The target is an HPt domain-containing protein from an Acidobacteriota bacterium: MRGRKTLDAQALLATVDGDKEFLRRLVDLFFESCPGYLSEMRDSIARGHREGFCKAAHALKGGLGALHADASFDPALQMERIGREGNLAEAGQLQTVLEQELELLRPALTDLAERGAG

The starting binder is a nanobody, numbered sequentially along its chain: QVKLEESGGGLVQAGGSLRLSCAASGRTSDIYVDGWFRQTPGKERELVAAIFNIYGLPHYADSVKGRFTISRDNAKSTVYLQMNSLKPEDTAVYYCAALAGLRGATYWGPGTQVTVSS

Co-folded model of the target and the binder:
Amino acid sequence: MRGRKTLDAQALLATVDGDKEFLRRLVDLFFESCPGYLSEMRDSIARGHREGFCKAAHALKGGLGALHADASFDPALQMERIGREGNLAEAGQLQTVLEQELELLRPALTDLAERGAG
Amino acid sequence: QVKLEESGGGLVQAGGSLRLSCAASGRTSDIYVDGWFRQTPGKERELVAAIFNIYGLPHYADSVKGRFTISRDNAKSTVYLQMNSLKPEDTAVYYCAALAGLRGATYWGPGTQVTVSS
């Protein structure tokens, strides 16, 4: 996933048509939901619950795609694929990568939502 | 991969109501946000309302808050915009849009004319 942006700010601003309130709400809702989805994914790996894993990975992927968060989107997409057709036991390292990218993403999105330009 | 088609536009007197519909077909499970935009001649397209599909939460432009309501019927893959207390300044072509989570693609309908007479 090297060379992918943490956040394509120009694309995100175009998506929300420069509307700072819409951008802030999109960002807030995404990060309010993240802990639950990440917890569900880890619990599903431990329990072998493929359906729960897929749903959580799909939700995270969808939000990251909408936010144009390419560096986080790619591992989330791969997590979803593992849930559909892979070995859940192999997902733990990839979830660690995803969580690291999300920690980079949070300040980037917060800064963009506060100033409305990138 | 997603096709959108608006309906319900037309001519209405100020103070009246109109309900727009946007039917989505194709890979509708990829849609993260549905929205309505509008454009008057010579101006940029502006966001009117959006709904986050996973959360069911709406967002509105300040100019329409309290007058317009966005909703989604998941079974029909259809998004509605109920427009009440219409004003001449609401006259525009209204476009529905769908923001897909995968790669952040935006799909647009062809638009429907709303004309509000005094």
């Amino acid at each position: 996933m090297r060379g992918r942006k943490t956040l394509d700010a120009q694309a995100l601003l175009a998506t929300v048509d420069g509307d700072k309130e819409f951008l802030r709400r999109l960002v807030d809702l995404f990060f309010e939901s993240c802990p639950g989805y990440l917890s569900e994914m880890r619990d599903s790996i431990a329990r072998g619950h493929r359906e729960g894993f897929c749903k959580a990975a799909h939700a995270l992927k969808g939000g990251l795609g909408a936010l144009h968060a390419d560096a986080s989107f790619d591992p989330a997409l791969q997590m979803e694929r593992i849930g559909r057709e892979g070995n859940l036991a192999e997902a733990g390292q990839l979830q660690t990568v995803l969580e690291q990218e999300l920690e980079l993403l949070r300040p980037a999105l917060t800064d963009l939502a506060e100033r409305g330009a990138g | 991969q997603v096709k959108l088609e608006e309906s319900g536009g037309g001519l209405v007197q100020a103070g009246g109501s109109l309900r727009l519909s946007c039917a989505a077909s194709g890979r509708t499970s990829d849609i993260y946000v549905d929205g309505w935009f509008r454009q008057t001649p010579g101006k940029e397209r502006e966001l009117v309302a959006a709904i986050f599909n996973i959360y069911g939460l709406p967002h509105y432009a300040d100019s329409v808050k309290g007058r317009f309501t966005i909703s989604r019927d998941n079974a029909k893959s259809t998004v509605y915009l109920q427009m009440n207390s219409l004003k001449p300044e609401d006259t525009a072509v209204y476009y529905c849009a769908a923001l897909a989570g995968l790669r952040g693609a935006t799909y647009w309908g062809p638009g429907t004319q709303v004309t509000v007479s005094s």

The site is mostly helical. On the target, F22, L26 and L29 offer a hydrophobic surface near the charged E21, R25 and E32, while A59, G62, G63 and A66 form a stretch with very little side-chain bulk. The nanobody starts with CDR2 residue F52 on the hydrophobic surface, CDR1 residue Y32 over target G62, G63 and A66, and CDR3 residue L99 against target T15 and A66. Every structure and binding effect here is a model's prediction, and none has been measured.

Grafting H59Y+L102D+A105K onto the starting design improves its predicted grip. In CDR2, position 59 moves from target E21 and F22 to R25, whose long side chain suits an aromatic ring. In CDR3, D102 only grazes target F73, where leucine packed, and position 105 makes no lasting contact before or after. The backbone of binder G104 gains a hydrogen bond to target H68. The credit can't be divided, and all three mutations carry forward.

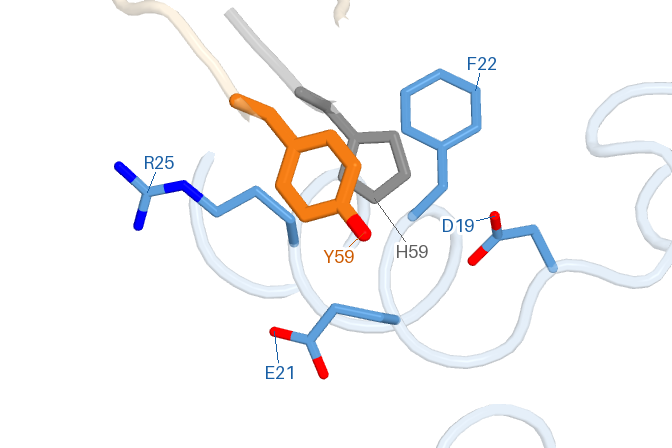
H59Y near target D19, E21, F22 and R25, with the old side chain gray, the new one orange and the target's residues blue. Each close-up shows one of several predicted models, with close polar atoms joined by dashes; the description keeps to bonds found in a majority of the models.

The R103K variant seems, in the model, to bind about as strongly as the best design so far. This CDR3 arginine sits near the like-charged target R4, while lysine just brushes target G65 and H68. The swap keeps the positive charge and adds little contact, and R103 stays.

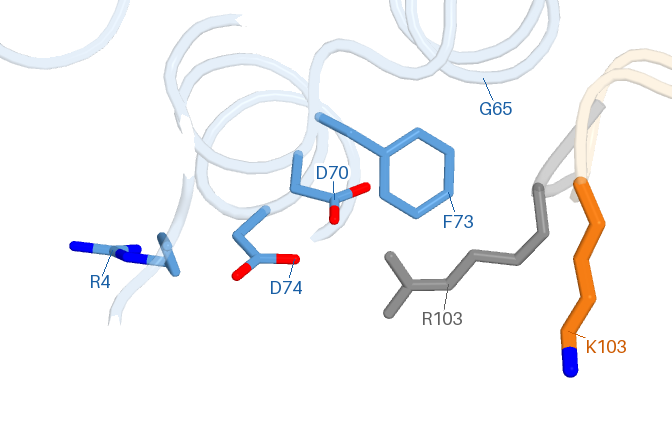
R103K with target R4, G65, D70, F73 and D74.

If Y59R+R103P were made, binding would be expected to stay much the same. R59 trades packing on target R25 for packing on L29 and a salt bridge to E32. Proline removes the like-charge pairing at 103 but makes no steady contact. These apparent gains bring no net benefit, and neither mutation is kept.

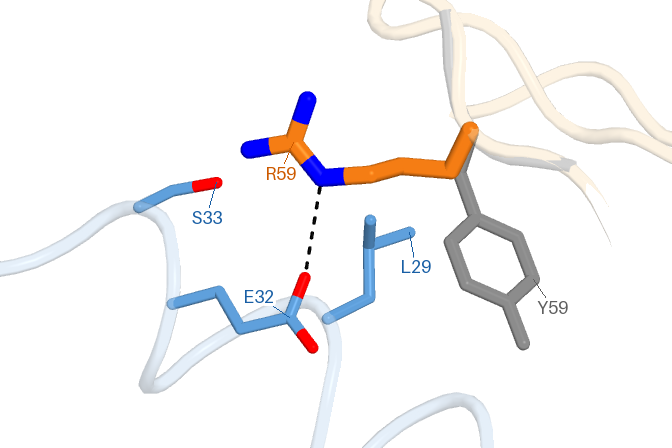
Y59R with target L29, E32 and S33, the old binder laid onto the new pose.

Adding A50G+G101S+D102S loosens the predicted grip. The model can't place this variant reliably, so only the old contacts offer clues. Binder A50, in CDR2, and D102 only skimmed target F22 and F73, respectively, but G101 shared a backbone hydrogen bond with target A66. That close approach may favor glycine, though any of the three mutations could be responsible.

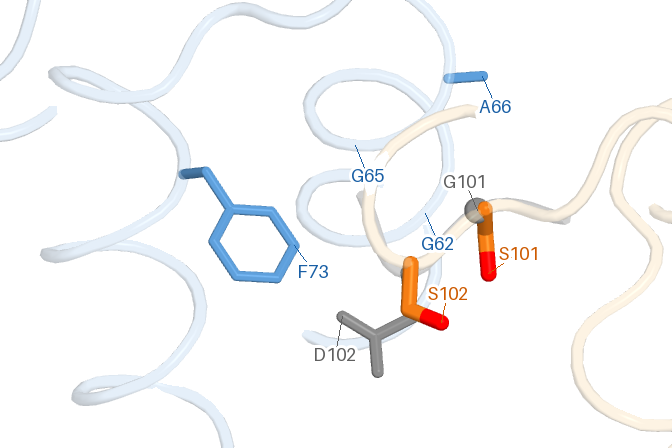
G101S and D102S with target G62, G65, A66 and F73.

The Y32H+F52I+D102Y variant is predicted to bind far less strongly than the best design so far. It too lacks a dependable pose. Histidine puts a smaller, more polar ring where Y32 covered target G62, G63 and A66. Isoleucine replaces the ring that lay on target L26 and L29, and tyrosine adds bulk near target F73. Their effects can't be separated.

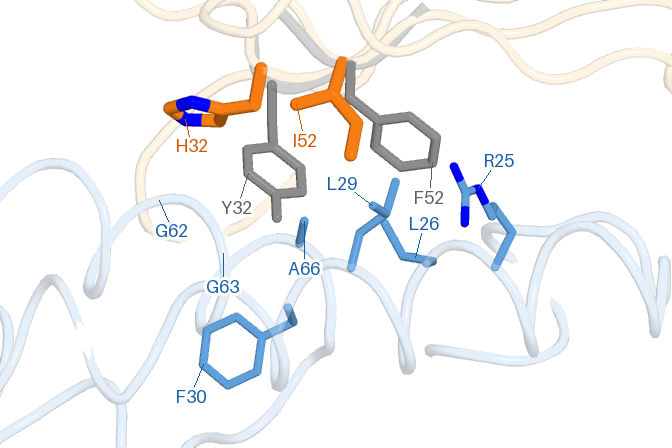
F52I and Y32H with target residues including L26, L29, G62, G63 and A66, the variant laid onto the earlier design's pose.

With F52L alone, binding would probably be greatly improved, according to the model. Leucine keeps target L29 and lets go of L26. Around it, the contacts rearrange: binder L47 gains target R25, and binder I54 and Y55 gain target K55. Binder V33 leaves target F22, and Y55 loses its packing and hydrogen bond with target S33. The smaller hydrophobic side chain may let CDR2 settle more comfortably. F52L is kept.

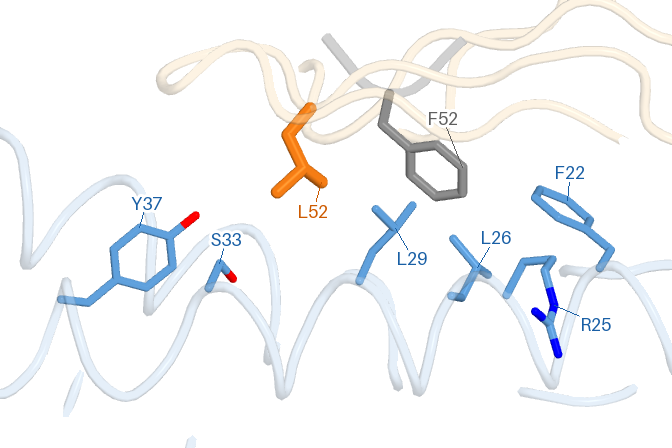
F52L with target F22, R25, L26, L29, S33 and Y37.

Grafting D34M+A100L onto this design tightens the predicted grip. Position 34, in CDR1, has no steady target contact in either form, and position 100, in CDR3, only grazes target A66. The contacts don't explain the gain, though the more hydrophobic residues might support the binder's own loops. Both carry forward.

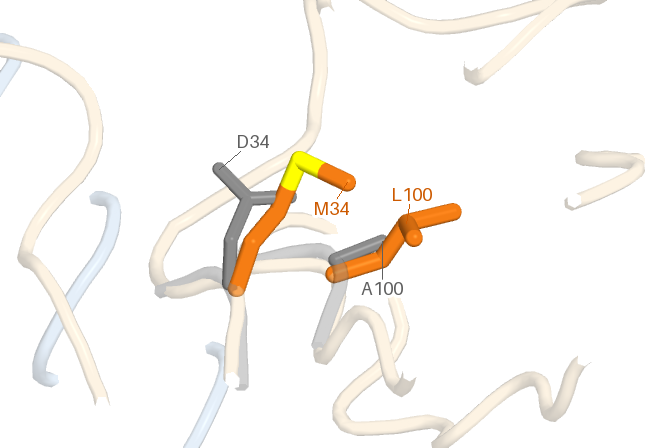
A100L and D34M, with no target residue close enough to be drawn.

The Y32Q variant appears to bind far more weakly in the prediction. Where tyrosine covered target G62, G63 and A66, glutamine holds only G62, and the pose shifts. Binder L47 loses target R25 and I54 loses target K55 and H58, although Y55 and L99 pick up target S33 and T15. Glycines leave a helix surface exposed for a flat ring to lie on, and a flexible polar chain is probably a poor substitute. Y32 stays.

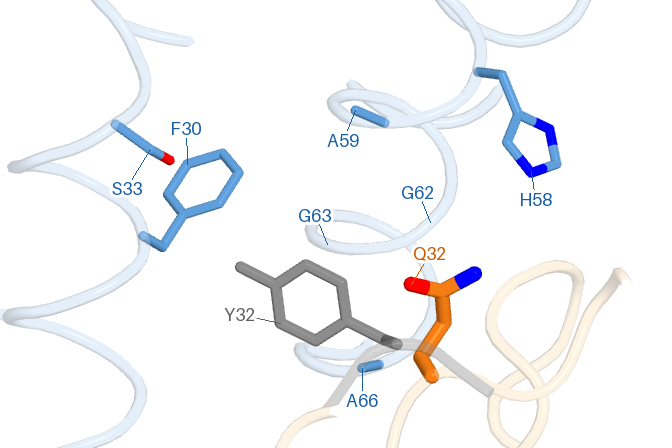
Y32Q with target residues including A59, G62, G63 and A66.

If L57I+L99A+G101E were made, predicted binding would be badly compromised. No reliable pose emerges. In CDR2, L57 had packed on target L29 and E32, and isoleucine changes its shape. Alanine shortens the side chain that spanned target L26 and A66, and glutamate adds bulk and charge where G101 bonded to the target A66 backbone. Any of these could hurt, and none is kept.

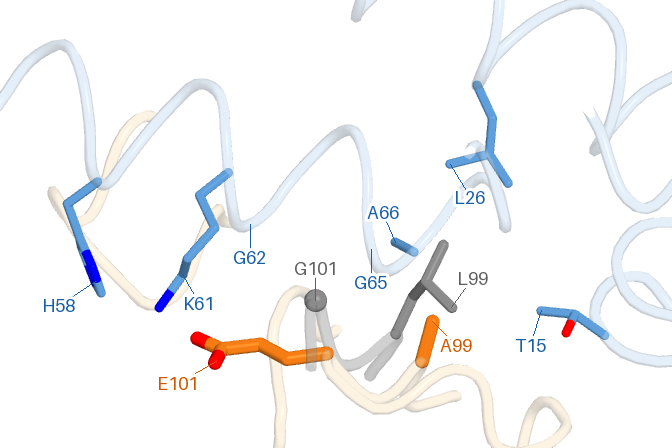
G101E and L99A with target residues including L26, G62, G65 and A66.

Introducing L57M+Y59T leaves the predicted grip about the same. M57 keeps target L29 and E32 and adds S33. T59 packs on target R25 and L29, as tyrosine did, and hydrogen-bonds to R25. That arginine also gains a bond to the backbone of binder Y60 and a salt bridge to binder D62. The extra polar contacts may only repay the cost of displacing water, and the pair isn't adopted.

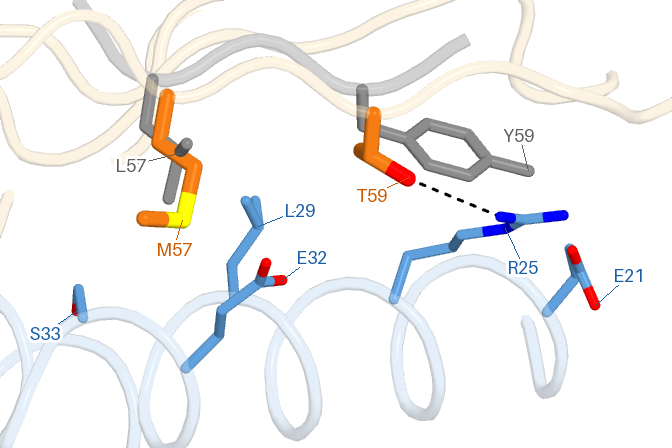
L57M and Y59T with target E21, R25, L29, E32 and S33.

The L57D+L99Y variant seems, by prediction, to bind far less strongly than the best design so far. Its pose is uncertain. Aspartate would put a negative charge beside target L29 and the acidic E32, while tyrosine may be too large for leucine's place between target L26 and A66. Either is a plausible cause, and both leucines stay.

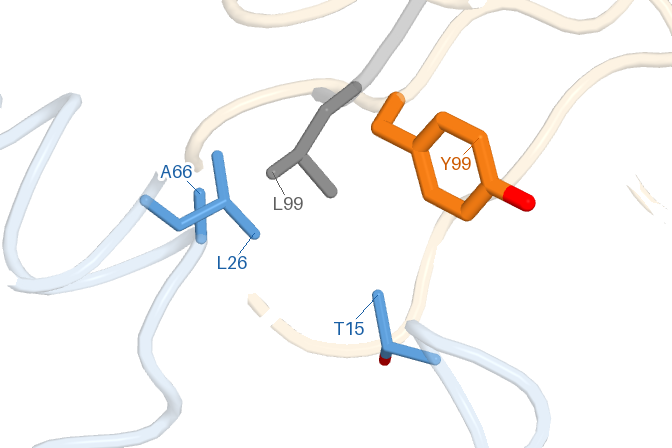
L99Y with target T15, L26 and A66.

Making Y32Q+Y55H would be expected to weaken binding severely. Q32 touches target G62 and A66 but misses G63. In CDR2, H55 sits on target L29 and S33, whereas tyrosine lay on Y37, K55 and A59. Binder L47 and I54 lose the same contacts as with Y32Q alone. That mutation could account for the drop, so histidine's own effect is unclear.

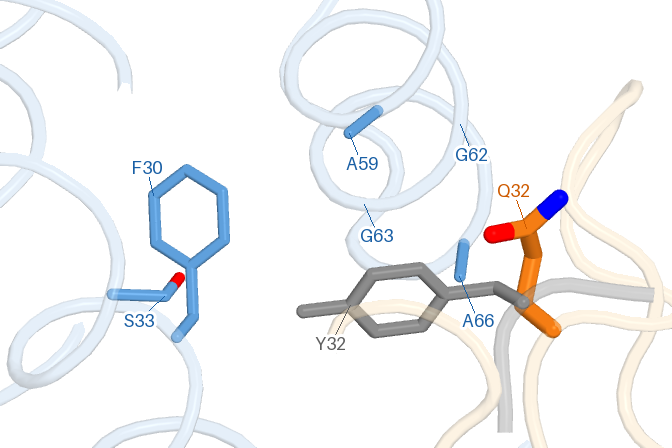
Y32Q with target F30, S33, A59, G62, G63 and A66.

Grafting Y55G onto the best design so far strengthens its predicted grip. Glycine gives up all of tyrosine's packing on target Y37, K55 and A59, but the backbone of neighboring I54 gains a hydrogen bond to target Y37. Removing the ring may give the loop the room or flexibility to make that bond. Y55G carries forward.

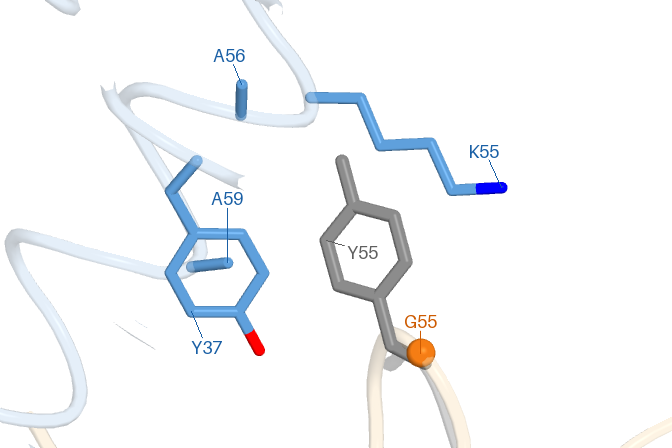
Y55G with target Y37, K55, A56 and A59.

The Y32F+G101R variant looks far weaker in the model. F32 keeps target G63 and A66 but loses G62. R101 packs on target G62 and H58 and hydrogen-bonds to H58, while the backbone of binder S29 loses its own bond to that histidine. Binder I54 trades target K55 for Y37, and L57 loses target L29. Arginine may be crowding CDR1, but the missing hydroxyl at 32 could matter too.

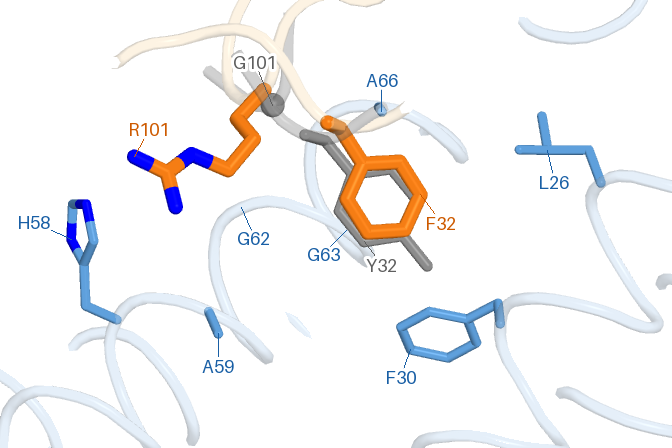
Y32F and G101R with target residues including H58, G62, G63 and A66.

If Y32F+Y59I were made, predicted binding would fall sharply. Both new side chains keep the old partners: target G62, G63 and A66 for F32, and target R25 and L29 for I59. Yet binder I54 loses its bond to target Y37 and its packing on K55, and L57 loses target L29. Two large drops now share Y32F, hinting that the hydroxyl matters, though this mutation is never tested alone.

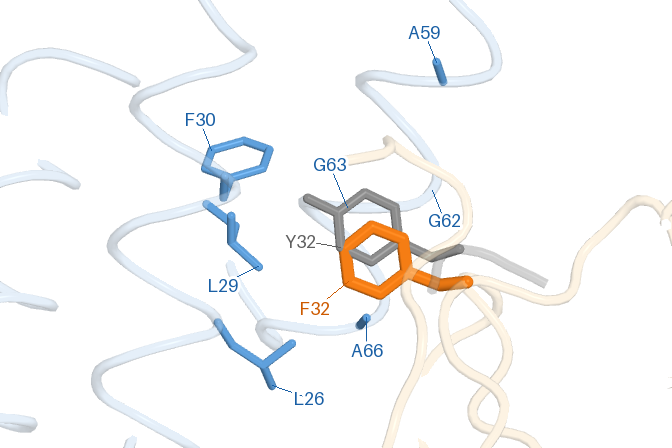
Y32F with target residues including F30, G62, G63 and A66.

Adding I54F+L57H+L100M leaves the predicted grip roughly unchanged. F54 keeps the backbone bond to target Y37 and the packing on K55 and A59, and adds packing on Y37. H57 only skims target L29, where leucine packed on L29, E32 and S33, and binder Y59 loses L29. M100, like leucine, grazes target A66. Gains and losses may cancel, and the set isn't kept.

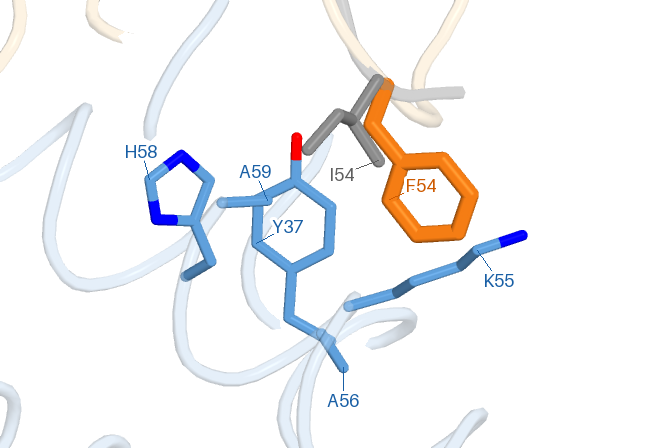
I54F with target Y37, K55, A56, H58 and A59.

The best design overall carries D34M+F52L+Y55G+H59Y+A100L+L102D+A105K. It has a confidently modelled interface and is predicted to bind far better than the start: QVKLEESGGGLVQAGGSLRLSCAASGRTSDIYVMGWFRQTPGKERELVAAILNIGGLPYYADSVKGRFTISRDNAKSTVYLQMNSLKPEDTAVYYCAALLGDRGKTYWGPGTQVTVSS

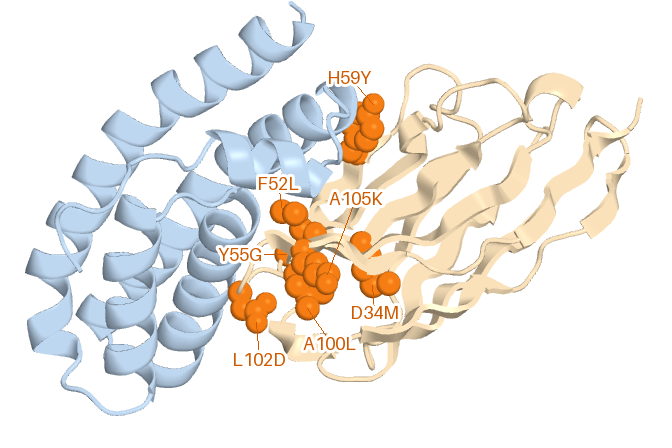
The final complex, with the target pale blue, the binder pale orange and the side chains that differ from the start as orange spheres.

The predictions favor tyrosine at binder position 32, covering target G62, G63 and A66. Glutamine there is very costly, and every design with histidine or phenylalanine also fares much worse. In CDR2, they favor leucine over phenylalanine at 52, against target L29, and glycine over tyrosine at 55, beside a hydrophobic residue at 54 whose backbone bonds to target Y37. L57 and Y59 cover the area around target R25, L29 and E32, and tolerate some alternatives, such as methionine at 57 paired with threonine at 59.

In CDR3, the safer choices are L99, spanning target L26 and A66, and glycine at 101. Every design altering either is predicted to bind worse, though always with other mutations present. Backbone hydrogen bonds from binder 103 and 104 to target H68, and framework contacts from F37, R45 and L47 to target F22, D17 and R25, respectively, help complete the interface. Be wary of an acid at 57, and don't add bulk or salt bridges for their own sake: the predictions here seem to reward a close fit more than extra contacts.